The target is a putative bacterial pterin-4-alpha-carbinolamine dehydratase: MASELAQKECIPCKGGVPPLKGKELSILLEKLGNGWKVIDEHHLEKEYTFPNFRQALDFTIRAGELAEAQFHHPDIYLAWGKVKLTIWTHKINGLTESDFVWAAKADQEREKL

The starting binder is an antibody Fv: VH: QVQLQESGPGLVKPSETLSLTCTVSGFTDDFYYLHWVRQAPGKGLEWLGVIPSDGQTRYNTPFTSRLTISVDTSKNQFSLKLSSVTAADTAVYYCARTDMDNNTHWGQGTLVTVSS VL: EIVLTQSPDFQSVTPKEKVTITCRASQSINSSLHWYQQKPDQSPKLLIKHASTLLSGIPSRFSGSGSGTDFTLTINSLEAEDAATYYCQQKYGRIYTFGQGTKLEIK

In silico complex, binder last:
Amino acid sequence: MASELAQKECIPCKGGVPPLKGKELSILLEKLGNGWKVIDEHHLEKEYTFPNFRQALDFTIRAGELAEAQFHHPDIYLAWGKVKLTIWTHKINGLTESDFVWAAKADQEREKL
Amino acid sequence: QVQLQESGPGLVKPSETLSLTCTVSGFTDDFYYLHWVRQAPGKGLEWLGVIPSDGQTRYNTPFTSRLTISVDTSKNQFSLKLSSVTAADTAVYYCARTDMDNNTHWGQGTLVTVSS
Amino acid sequence: EIVLTQSPDFQSVTPKEKVTITCRASQSINSSLHWYQQKPDQSPKLLIKHASTLLSGIPSRFSGSGSGTDFTLTINSLEAEDAATYYCQQKYGRIYTFGQGTKLEIK
């Protein structure tokens, strides 16, 4: 369940930790749900839509504040009525559980709007 | 089972550096935070800082100029160094470990007195 | 910095009474609020994580509630062994903080 993920901490790992692959990714993705996609077993991606640029900007600010609070940062694409979030663990060039935790927290920030 | 034990001198002179070590046993996890927390006599808990599994330390704002937290993974130890101490730094010092689910383990604490 | 303000600072209570301790955060911390109990000369003990999740081995008379900025720790029927100091802690931000503590004593 996505709320269980959102309660967890984003914890950075040391280099050399193997990225999540295969069934590990599928299990976490199913738990996360809510329209997130795993791309190339490398990153998580989700596009959010809004009625206008102001609301997309407000969500972008919330996503940025979350990234700073958790010290775990996505790529953020902002356009009129749209925000696309892309996140992975750069140190290992792939996915860790922290990426799924961050994604779940981002959805909670969306729900507040 | 994860166990933590603080060690170091119980008495430190003013203006010198307080130095403590925490030995951590019973874990092999790659995702953790290692914390230092202190408590002055009769006072509340004060979080000092953390070293995550990636080694990128974070310090509570009042301590950024005086505090260093480091880890020696070969010895399963992490340390605290607090420079330029005064009597206000007299406290029980605790080390603690948390994981992604906020499961938490504390050491028993060690009293450090700053006195001439 | 996220400031946590507990209320009350001190409370003298009778066994079997219901005790309520509050913790207010200076900004939203979602459910990243944890409650600790500390008895004299002991390390802090985690009672409740994520605002409302009771740790294994903690008596069911303890409960937690709240989200956002306002949180409550409740002891439904106080036992003598519950005399202690209680702290809330947030782990939402980069810098973790504790509330100032609430000391419970038995009348």

The site includes the target's stretch from Gln7 to Lys14, mostly loop, and the segment from Glu68 to His73, where a helix ends. Helical residues Glu97, Ser98, Gln108, Glu109 and Lys112 also contribute. Numbering is sequential along each chain. Antibody residues are marked heavy-chain or light-chain, and all others belong to the target. Every structure and outcome here is computed, and none has been measured in an experiment.

Each mutant is compared with the baseline, the best design so far, which is initially the starting Fv.

Heavy-chain Phe31 rests against target Ile11, Cys13, Val17 and Thr96, heavy-chain Leu34 has no steady target contact, and heavy-chain Asn102 touches Glu9. What happens with heavy-chain p.Phe31Asp, p.Leu34Met and p.Asn102Ser?

Result: Predicted binding is greatly reduced, and the baseline stays. The mutant cannot be placed reliably on the target, so no contacts reveal which change is responsible.

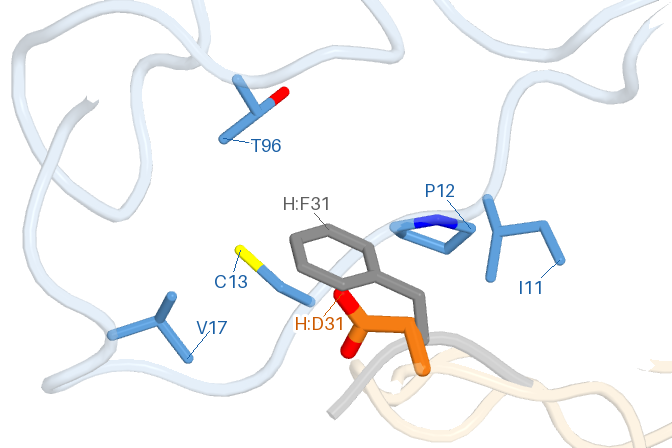
Heavy-chain p.Phe31Asp is overlaid on the baseline pose, with the old side chain gray, the new one orange, and target Ile11, Cys13, Val17 and Thr96 blue. These views use one predicted model apiece and draw its polar contacts as dashes; the text follows the consensus of the predictions, so the two can differ.

Light-chain Arg94 lies against target Glu68, Ala69 and Phe71, sharing a backbone hydrogen bond with Ala69, while light-chain Tyr96 hydrogen-bonds to Glu9. How do light-chain p.Arg94Glu and p.Tyr96Ala fare?

Result: The pair sharply reduces predicted binding and is dropped. No dependable pose emerges. A carboxylate near Glu68 may be repelled, and alanine's side chain cannot bond to Glu9, but neither effect is isolated.

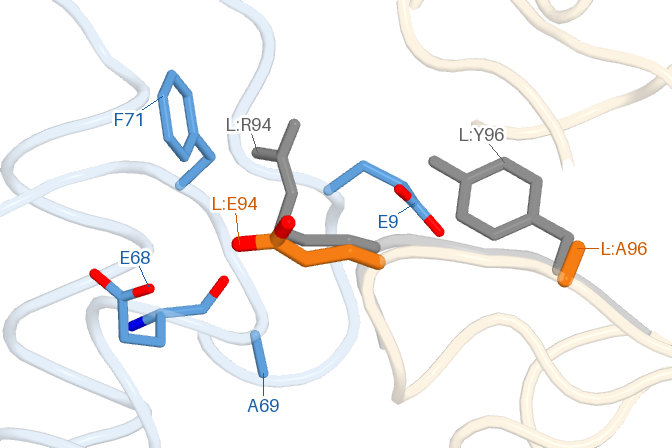
Light-chain p.Arg94Glu and p.Tyr96Ala are overlaid on the baseline pose beside target Glu9, Glu68, Ala69 and Phe71.

Heavy-chain Tyr33 bonds to the backbone of target Cys10 and touches Ile11 and Pro12; heavy-chain Phe31 and light-chain Arg94 sit as described. What follows from heavy-chain p.Phe31Asp and p.Tyr33Phe with light-chain p.Arg94Lys?

Result: Predicted binding is improved, and this mutant becomes the baseline. Heavy-chain Asp31 touches Ile11 and bonds to the Lys14 backbone, while heavy-chain Phe33 contacts Ile11, Pro12 and Phe71. Light-chain Lys94 forms a salt bridge with Glu68, and heavy-chain Arg58 gains contacts with Phe71 and the Glu68 backbone. These gains may outweigh losses that include the Cys10 bond and packing against Val17.

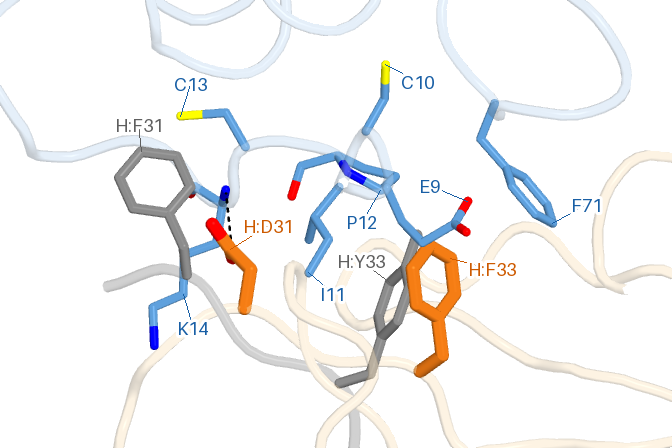
Heavy-chain p.Tyr33Phe and p.Phe31Asp appear with target Cys10, Ile11, Pro12, Lys14 and Phe71.

Heavy-chain Phe33 now meets target Ile11, Pro12 and Phe71, and light-chain Asn30 hydrogen-bonds to Gln108, Glu109 and Lys112. What do heavy-chain p.Phe33Leu and light-chain p.Asn30Ala do?

Result: They leave predicted binding essentially unchanged and are not kept. The leucine retains only Ile11, and the alanine has no steady partner. The contacts do not explain why these losses cost so little.

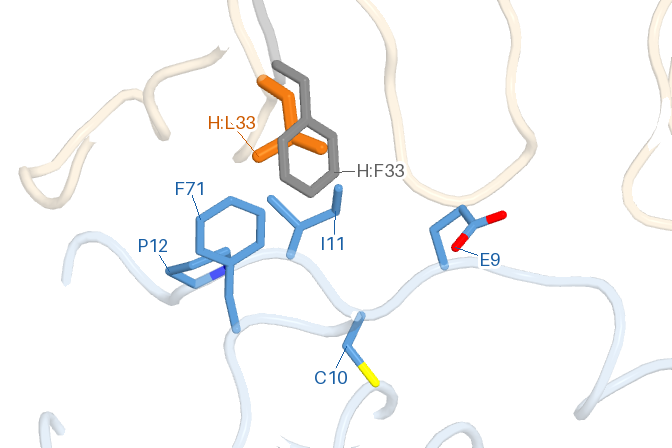
Heavy-chain p.Phe33Leu is shown near target Ile11, Pro12 and Phe71.

With heavy-chain Phe33 on that same patch and light-chain Lys94 paired with target Glu68, what is the effect of heavy-chain p.Phe33Asn and light-chain p.Lys94Arg?

Result: Predicted binding is improved, and both changes enter the baseline. The asparagine only grazes Glu9 through Pro12, while the arginine keeps the Glu68 salt bridge and adds packing against that residue. Heavy-chain Gln56 also reaches Phe71. A closer fit around the helix end may compensate for the missing ring.

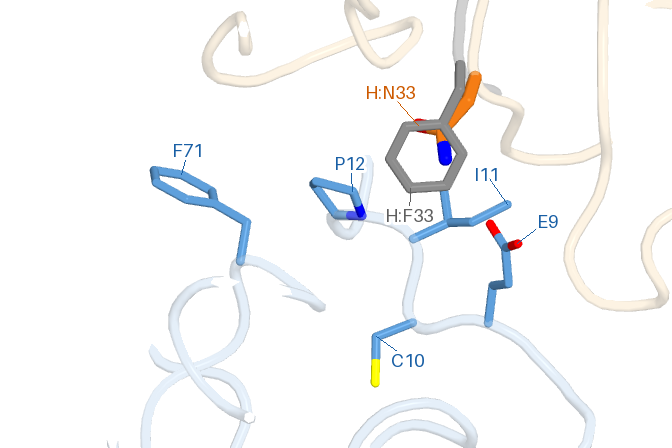
Heavy-chain p.Phe33Asn is shown with target Glu9 through Pro12 and Phe71.

Heavy-chain Asn33 skims the target loop, and heavy-chain Gln56 leans on Phe71. How does a mutant with heavy-chain p.Asn33Tyr and p.Gln56Arg compare?

Result: With improved predicted binding, it becomes the baseline. The tyrosine bonds to the Cys10 backbone and contacts Ile11, Pro12 and Phe71. The arginine lies against Pro12 and Phe71 and bonds to the latter's backbone. Heavy-chain Val50 and Pro52 also meet Phe71, although heavy-chain Asp54 loses its salt bridge to target Lys91. Both new side chains plausibly help by spanning two parts of the site.

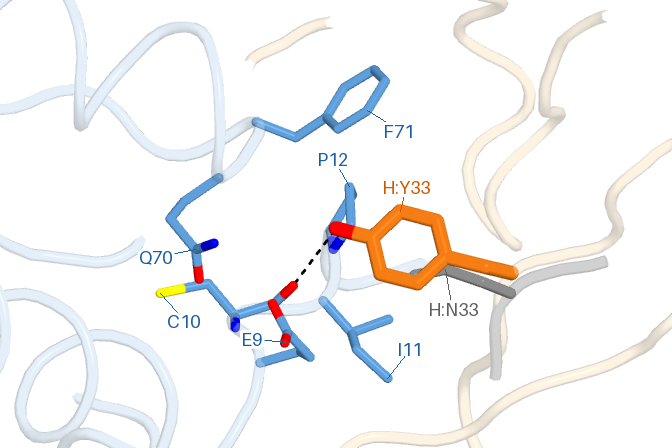
Heavy-chain p.Asn33Tyr appears beside target Cys10, Ile11, Pro12 and Phe71.

The backbone of heavy-chain Asp29 bonds to target Lys14, and heavy-chain Pro52 touches Pro12 and Phe71. What comes of heavy-chain p.Asp29His and p.Pro52Leu?

Result: Predicted binding is about unchanged, so the baseline stands. The histidine only brushes Lys14, and light-chain Arg94 loses its salt bridge. Leucine keeps both of the proline's partners, which may explain the tolerance.

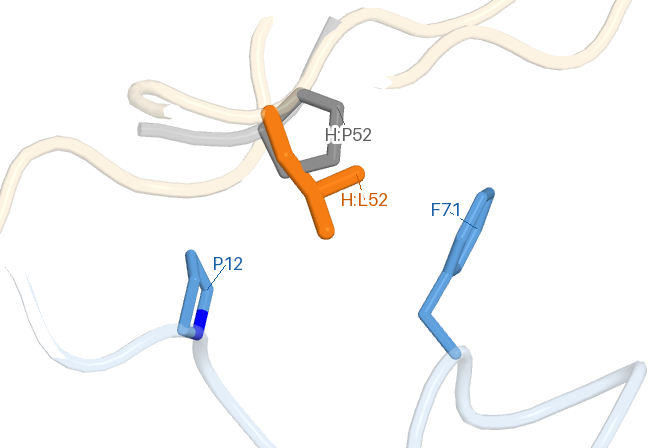
Heavy-chain p.Pro52Leu is drawn with target Pro12 and Phe71.

Heavy-chain Asp54 contacts target Pro12, while light-chain Arg94 packs and pairs with Glu68. What happens with heavy-chain p.Asp54Gly and light-chain p.Arg94Ser?

Result: Predicted binding is strongly reduced, and neither change is kept. The glycine backbone bonds to target Lys91, but serine scarcely reaches Glu68 or Ala69. Neighboring heavy-chain residues lose contacts with Pro12 and Phe71. Since the previous mutant tolerates losing the Glu68 salt bridge, lost packing or a more flexible heavy-chain loop probably contributes here.

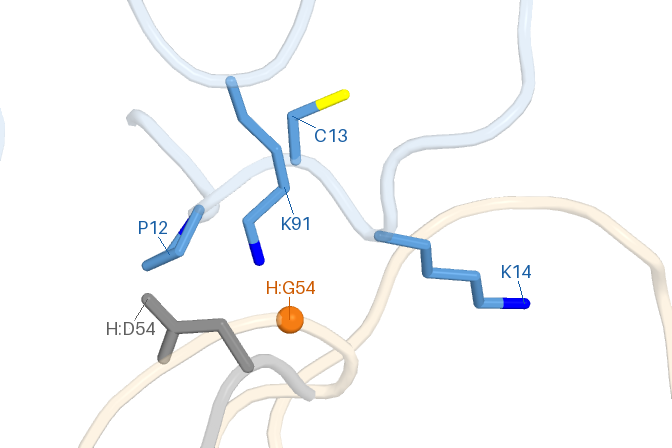
Heavy-chain p.Asp54Gly is shown near target Pro12, Lys14 and Lys91.

Heavy-chain Asp31 touches target Ile11, and heavy-chain Pro52 sits against Pro12 and Phe71. How do heavy-chain p.Asp31Ile and p.Pro52Ala fare?

Result: The baseline stays, as predicted binding is roughly unchanged. Isoleucine still contacts Ile11, and alanine keeps Pro12 while giving up Phe71. Neither the acidic group nor the proline ring appears essential.

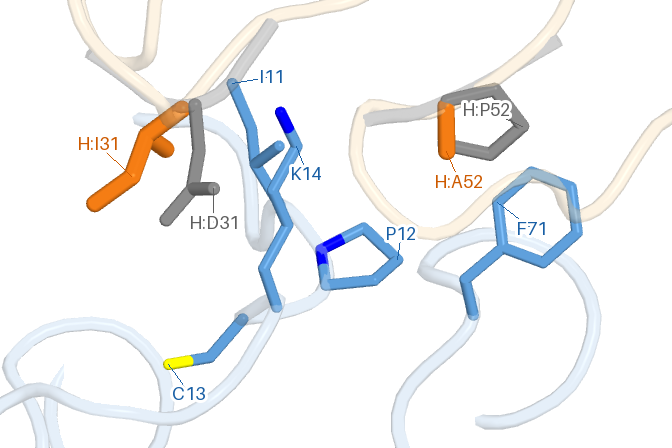
Heavy-chain p.Asp31Ile and p.Pro52Ala appear with target Ile11, Pro12 and Phe71.

Heavy-chain Asp99 grazes target Ile11, while light-chain Tyr92 lies against Glu109 and hydrogen-bonds to it and Lys112. What follows from heavy-chain p.Asp99Leu and light-chain p.Tyr92Trp?

Result: Predicted binding is much reduced, and the mutant is set aside. Leucine still hardly reaches Ile11, and tryptophan rests on Glu65 and Ala69. Despite new light-chain contacts elsewhere, heavy-chain Tyr33 loses its Cys10 bond and Phe71 contact. The larger ring, lacking a hydroxyl, may shift the interface, though the leucine could also disturb its own loop.

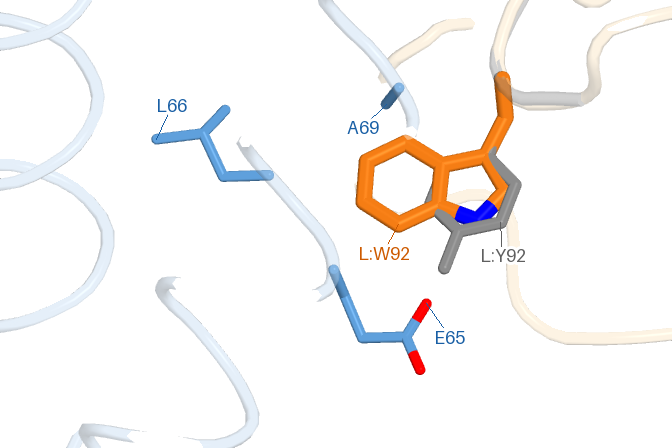
Light-chain p.Tyr92Trp is shown near target Glu65, Leu66 and Ala69, with the baseline overlaid on the mutant's pose.

Heavy-chain Arg58 bonds to the backbones of target Glu68 and Ala69 and touches Phe71. Heavy-chain Met100 sits among Lys8, Ile11, Glu97 and Ser98, sharing a backbone bond with Glu9. Light-chain Asn30 bonds to Gln108, Glu109 and Lys112. What do heavy-chain p.Arg58Trp and p.Met100Gln do alongside light-chain p.Asn30Gln?

Result: Together they greatly reduce predicted binding, leaving the baseline in place. The complex is too uncertain for contacts to be read. Tryptophan may fail to replace arginine's hydrogen bonds, and polar glutamine may suit Ile11 less well than methionine does.

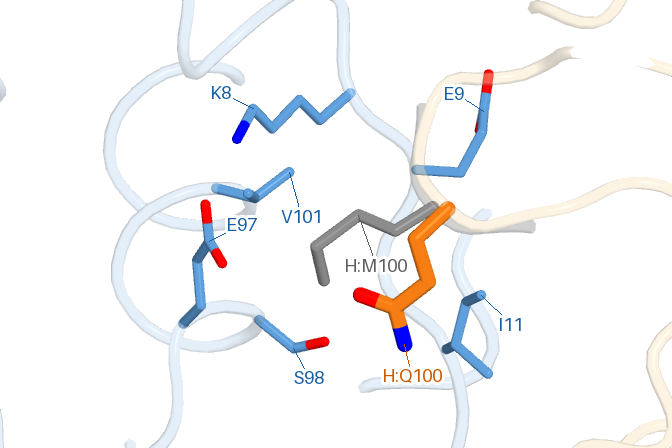
Heavy-chain p.Met100Gln is overlaid on the baseline pose among target Lys8, Ile11, Glu97 and Ser98.

Heavy-chain Arg56 and Arg58 both touch target Phe71 and between them bond to the backbones of Glu68, Ala69 and Phe71. What is the effect of heavy-chain p.Arg56Gln and p.Arg58Tyr?

Result: Predicted binding is sharply reduced, so both arginines stay. Glutamine makes no lasting contact, and tyrosine keeps only the Phe71 packing. The lost backbone bonds are a likely cause, since exposed carbonyls at a helix end suit positively charged hydrogen-bond donors.

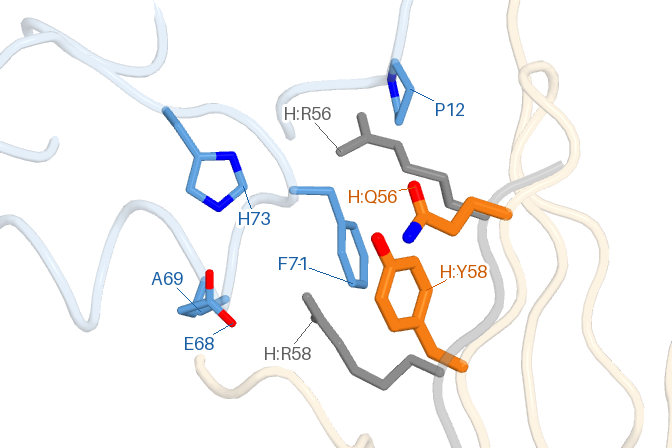
Heavy-chain p.Arg58Tyr and p.Arg56Gln appear with target Pro12, Glu68, Ala69 and Phe71.

Heavy-chain Ser53 hydrogen-bonds to the backbone of target Pro12, and heavy-chain Asn102 bonds to Glu9. How do heavy-chain p.Ser53Tyr and p.Asn102Phe compare?

Result: This mutant has far weaker predicted binding and is dropped. Tyrosine lies against Lys14, and phenylalanine against Lys8 and Glu9. Each trades a hydrogen bond for bulky packing, suggesting that at least one position prefers a small polar group.

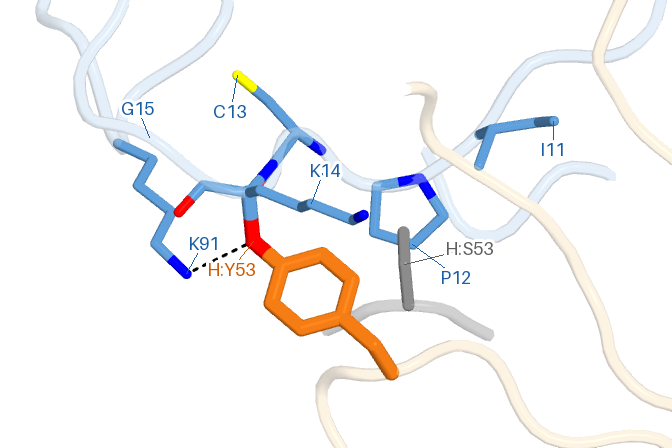
Heavy-chain p.Ser53Tyr is drawn beside target Pro12, Cys13 and Lys14.

Heavy-chain Tyr32 brushes target Ile11, heavy-chain Met100 spans Lys8, Ile11, Glu97 and Ser98, and light-chain His50 touches Gln7 and bonds to its backbone. What comes of heavy-chain p.Tyr32Phe and p.Met100Leu with light-chain p.His50Tyr?

Result: Predicted binding is greatly reduced, and the baseline holds. Phenylalanine remains peripheral. Leucine contacts Lys8, Glu9 and Ile11 and keeps the Glu9 backbone bond, but misses Glu97 and Ser98. The new tyrosine touches Gln7 without bonding to it. Leucine's shorter reach, the missing Gln7 bond, or both may be responsible.

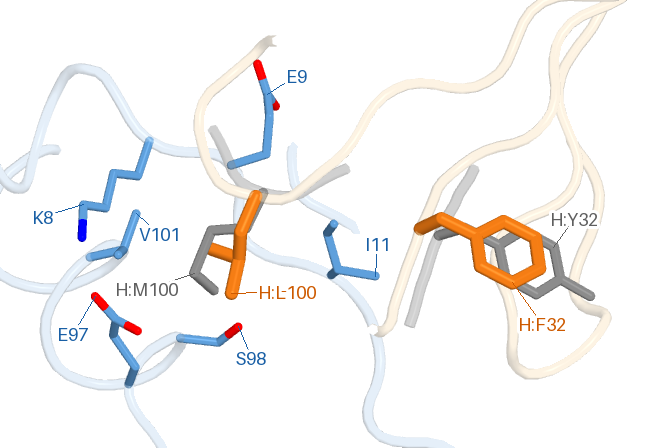
Heavy-chain p.Met100Leu and p.Tyr32Phe are shown with target Lys8, Glu9, Ile11, Glu97 and Ser98.

Given that heavy-chain Asn102 bonds to target Glu9 and light-chain His50 to the Gln7 backbone, what happens with heavy-chain p.Asn102Arg and light-chain p.His50Tyr?

Result: Predicted binding is strongly reduced, and the changes are not kept. There is no trustworthy pose to explain why. Arginine could complement Glu9 in charge, but either larger side chain may crowd this part of the site.

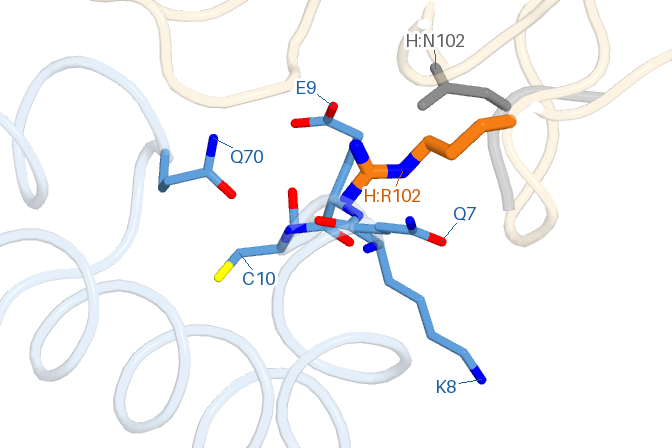
Heavy-chain p.Asn102Arg is overlaid on the baseline pose near target Gln7, Lys8 and Glu9.

The best design overall is the baseline established by heavy-chain p.Asn33Tyr and p.Gln56Arg: VH: QVQLQESGPGLVKPSETLSLTCTVSGFTDDDYYLHWVRQAPGKGLEWLGVIPSDGRTRYNTPFTSRLTISVDTSKNQFSLKLSSVTAADTAVYYCARTDMDNNTHWGQGTLVTVSS VL: EIVLTQSPDFQSVTPKEKVTITCRASQSINSSLHWYQQKPDQSPKLLIKHASTLLSGIPSRFSGSGSGTDFTLTINSLEAEDAATYYCQQKYGRIYTFGQGTKLEIK

Its predicted binding is greatly improved over the start, and its interface is modelled with confidence. Because heavy-chain Tyr33 and light-chain Arg94 return to their original identities, the only net changes are heavy-chain p.Phe31Asp and p.Gln56Arg.

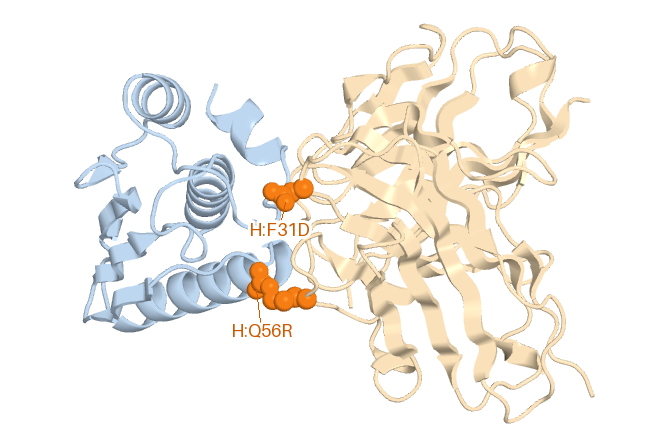
The whole final complex shows the target in pale blue and the binder in pale orange, with side chains that differ from the start as orange spheres.

The predictions favor a binder that joins the target's Ile11 and Pro12 to the helix end around Phe71. Arginines at heavy-chain positions 56 and 58 supply packing and hydrogen bonds to the target backbone, while a long, positive side chain at light-chain position 94 complements Glu68. Heavy-chain Tyr33 spans both patches, although mutants with other residues there can also fare well.

Elsewhere, they favor long, unbranched methionine at heavy-chain position 100 and the hydrogen-bonding side chains of heavy-chain Ser53 and Asn102 and light-chain His50 and Tyr92. Heavy-chain positions 29, 31 and 52 appear more tolerant. The changes to avoid are an acidic or short residue at light-chain position 94, removal of the heavy-chain arginine pair or the methionine, and added bulk in place of those hydrogen bonds. Every mutant combines changes, so each single-position preference remains an inference.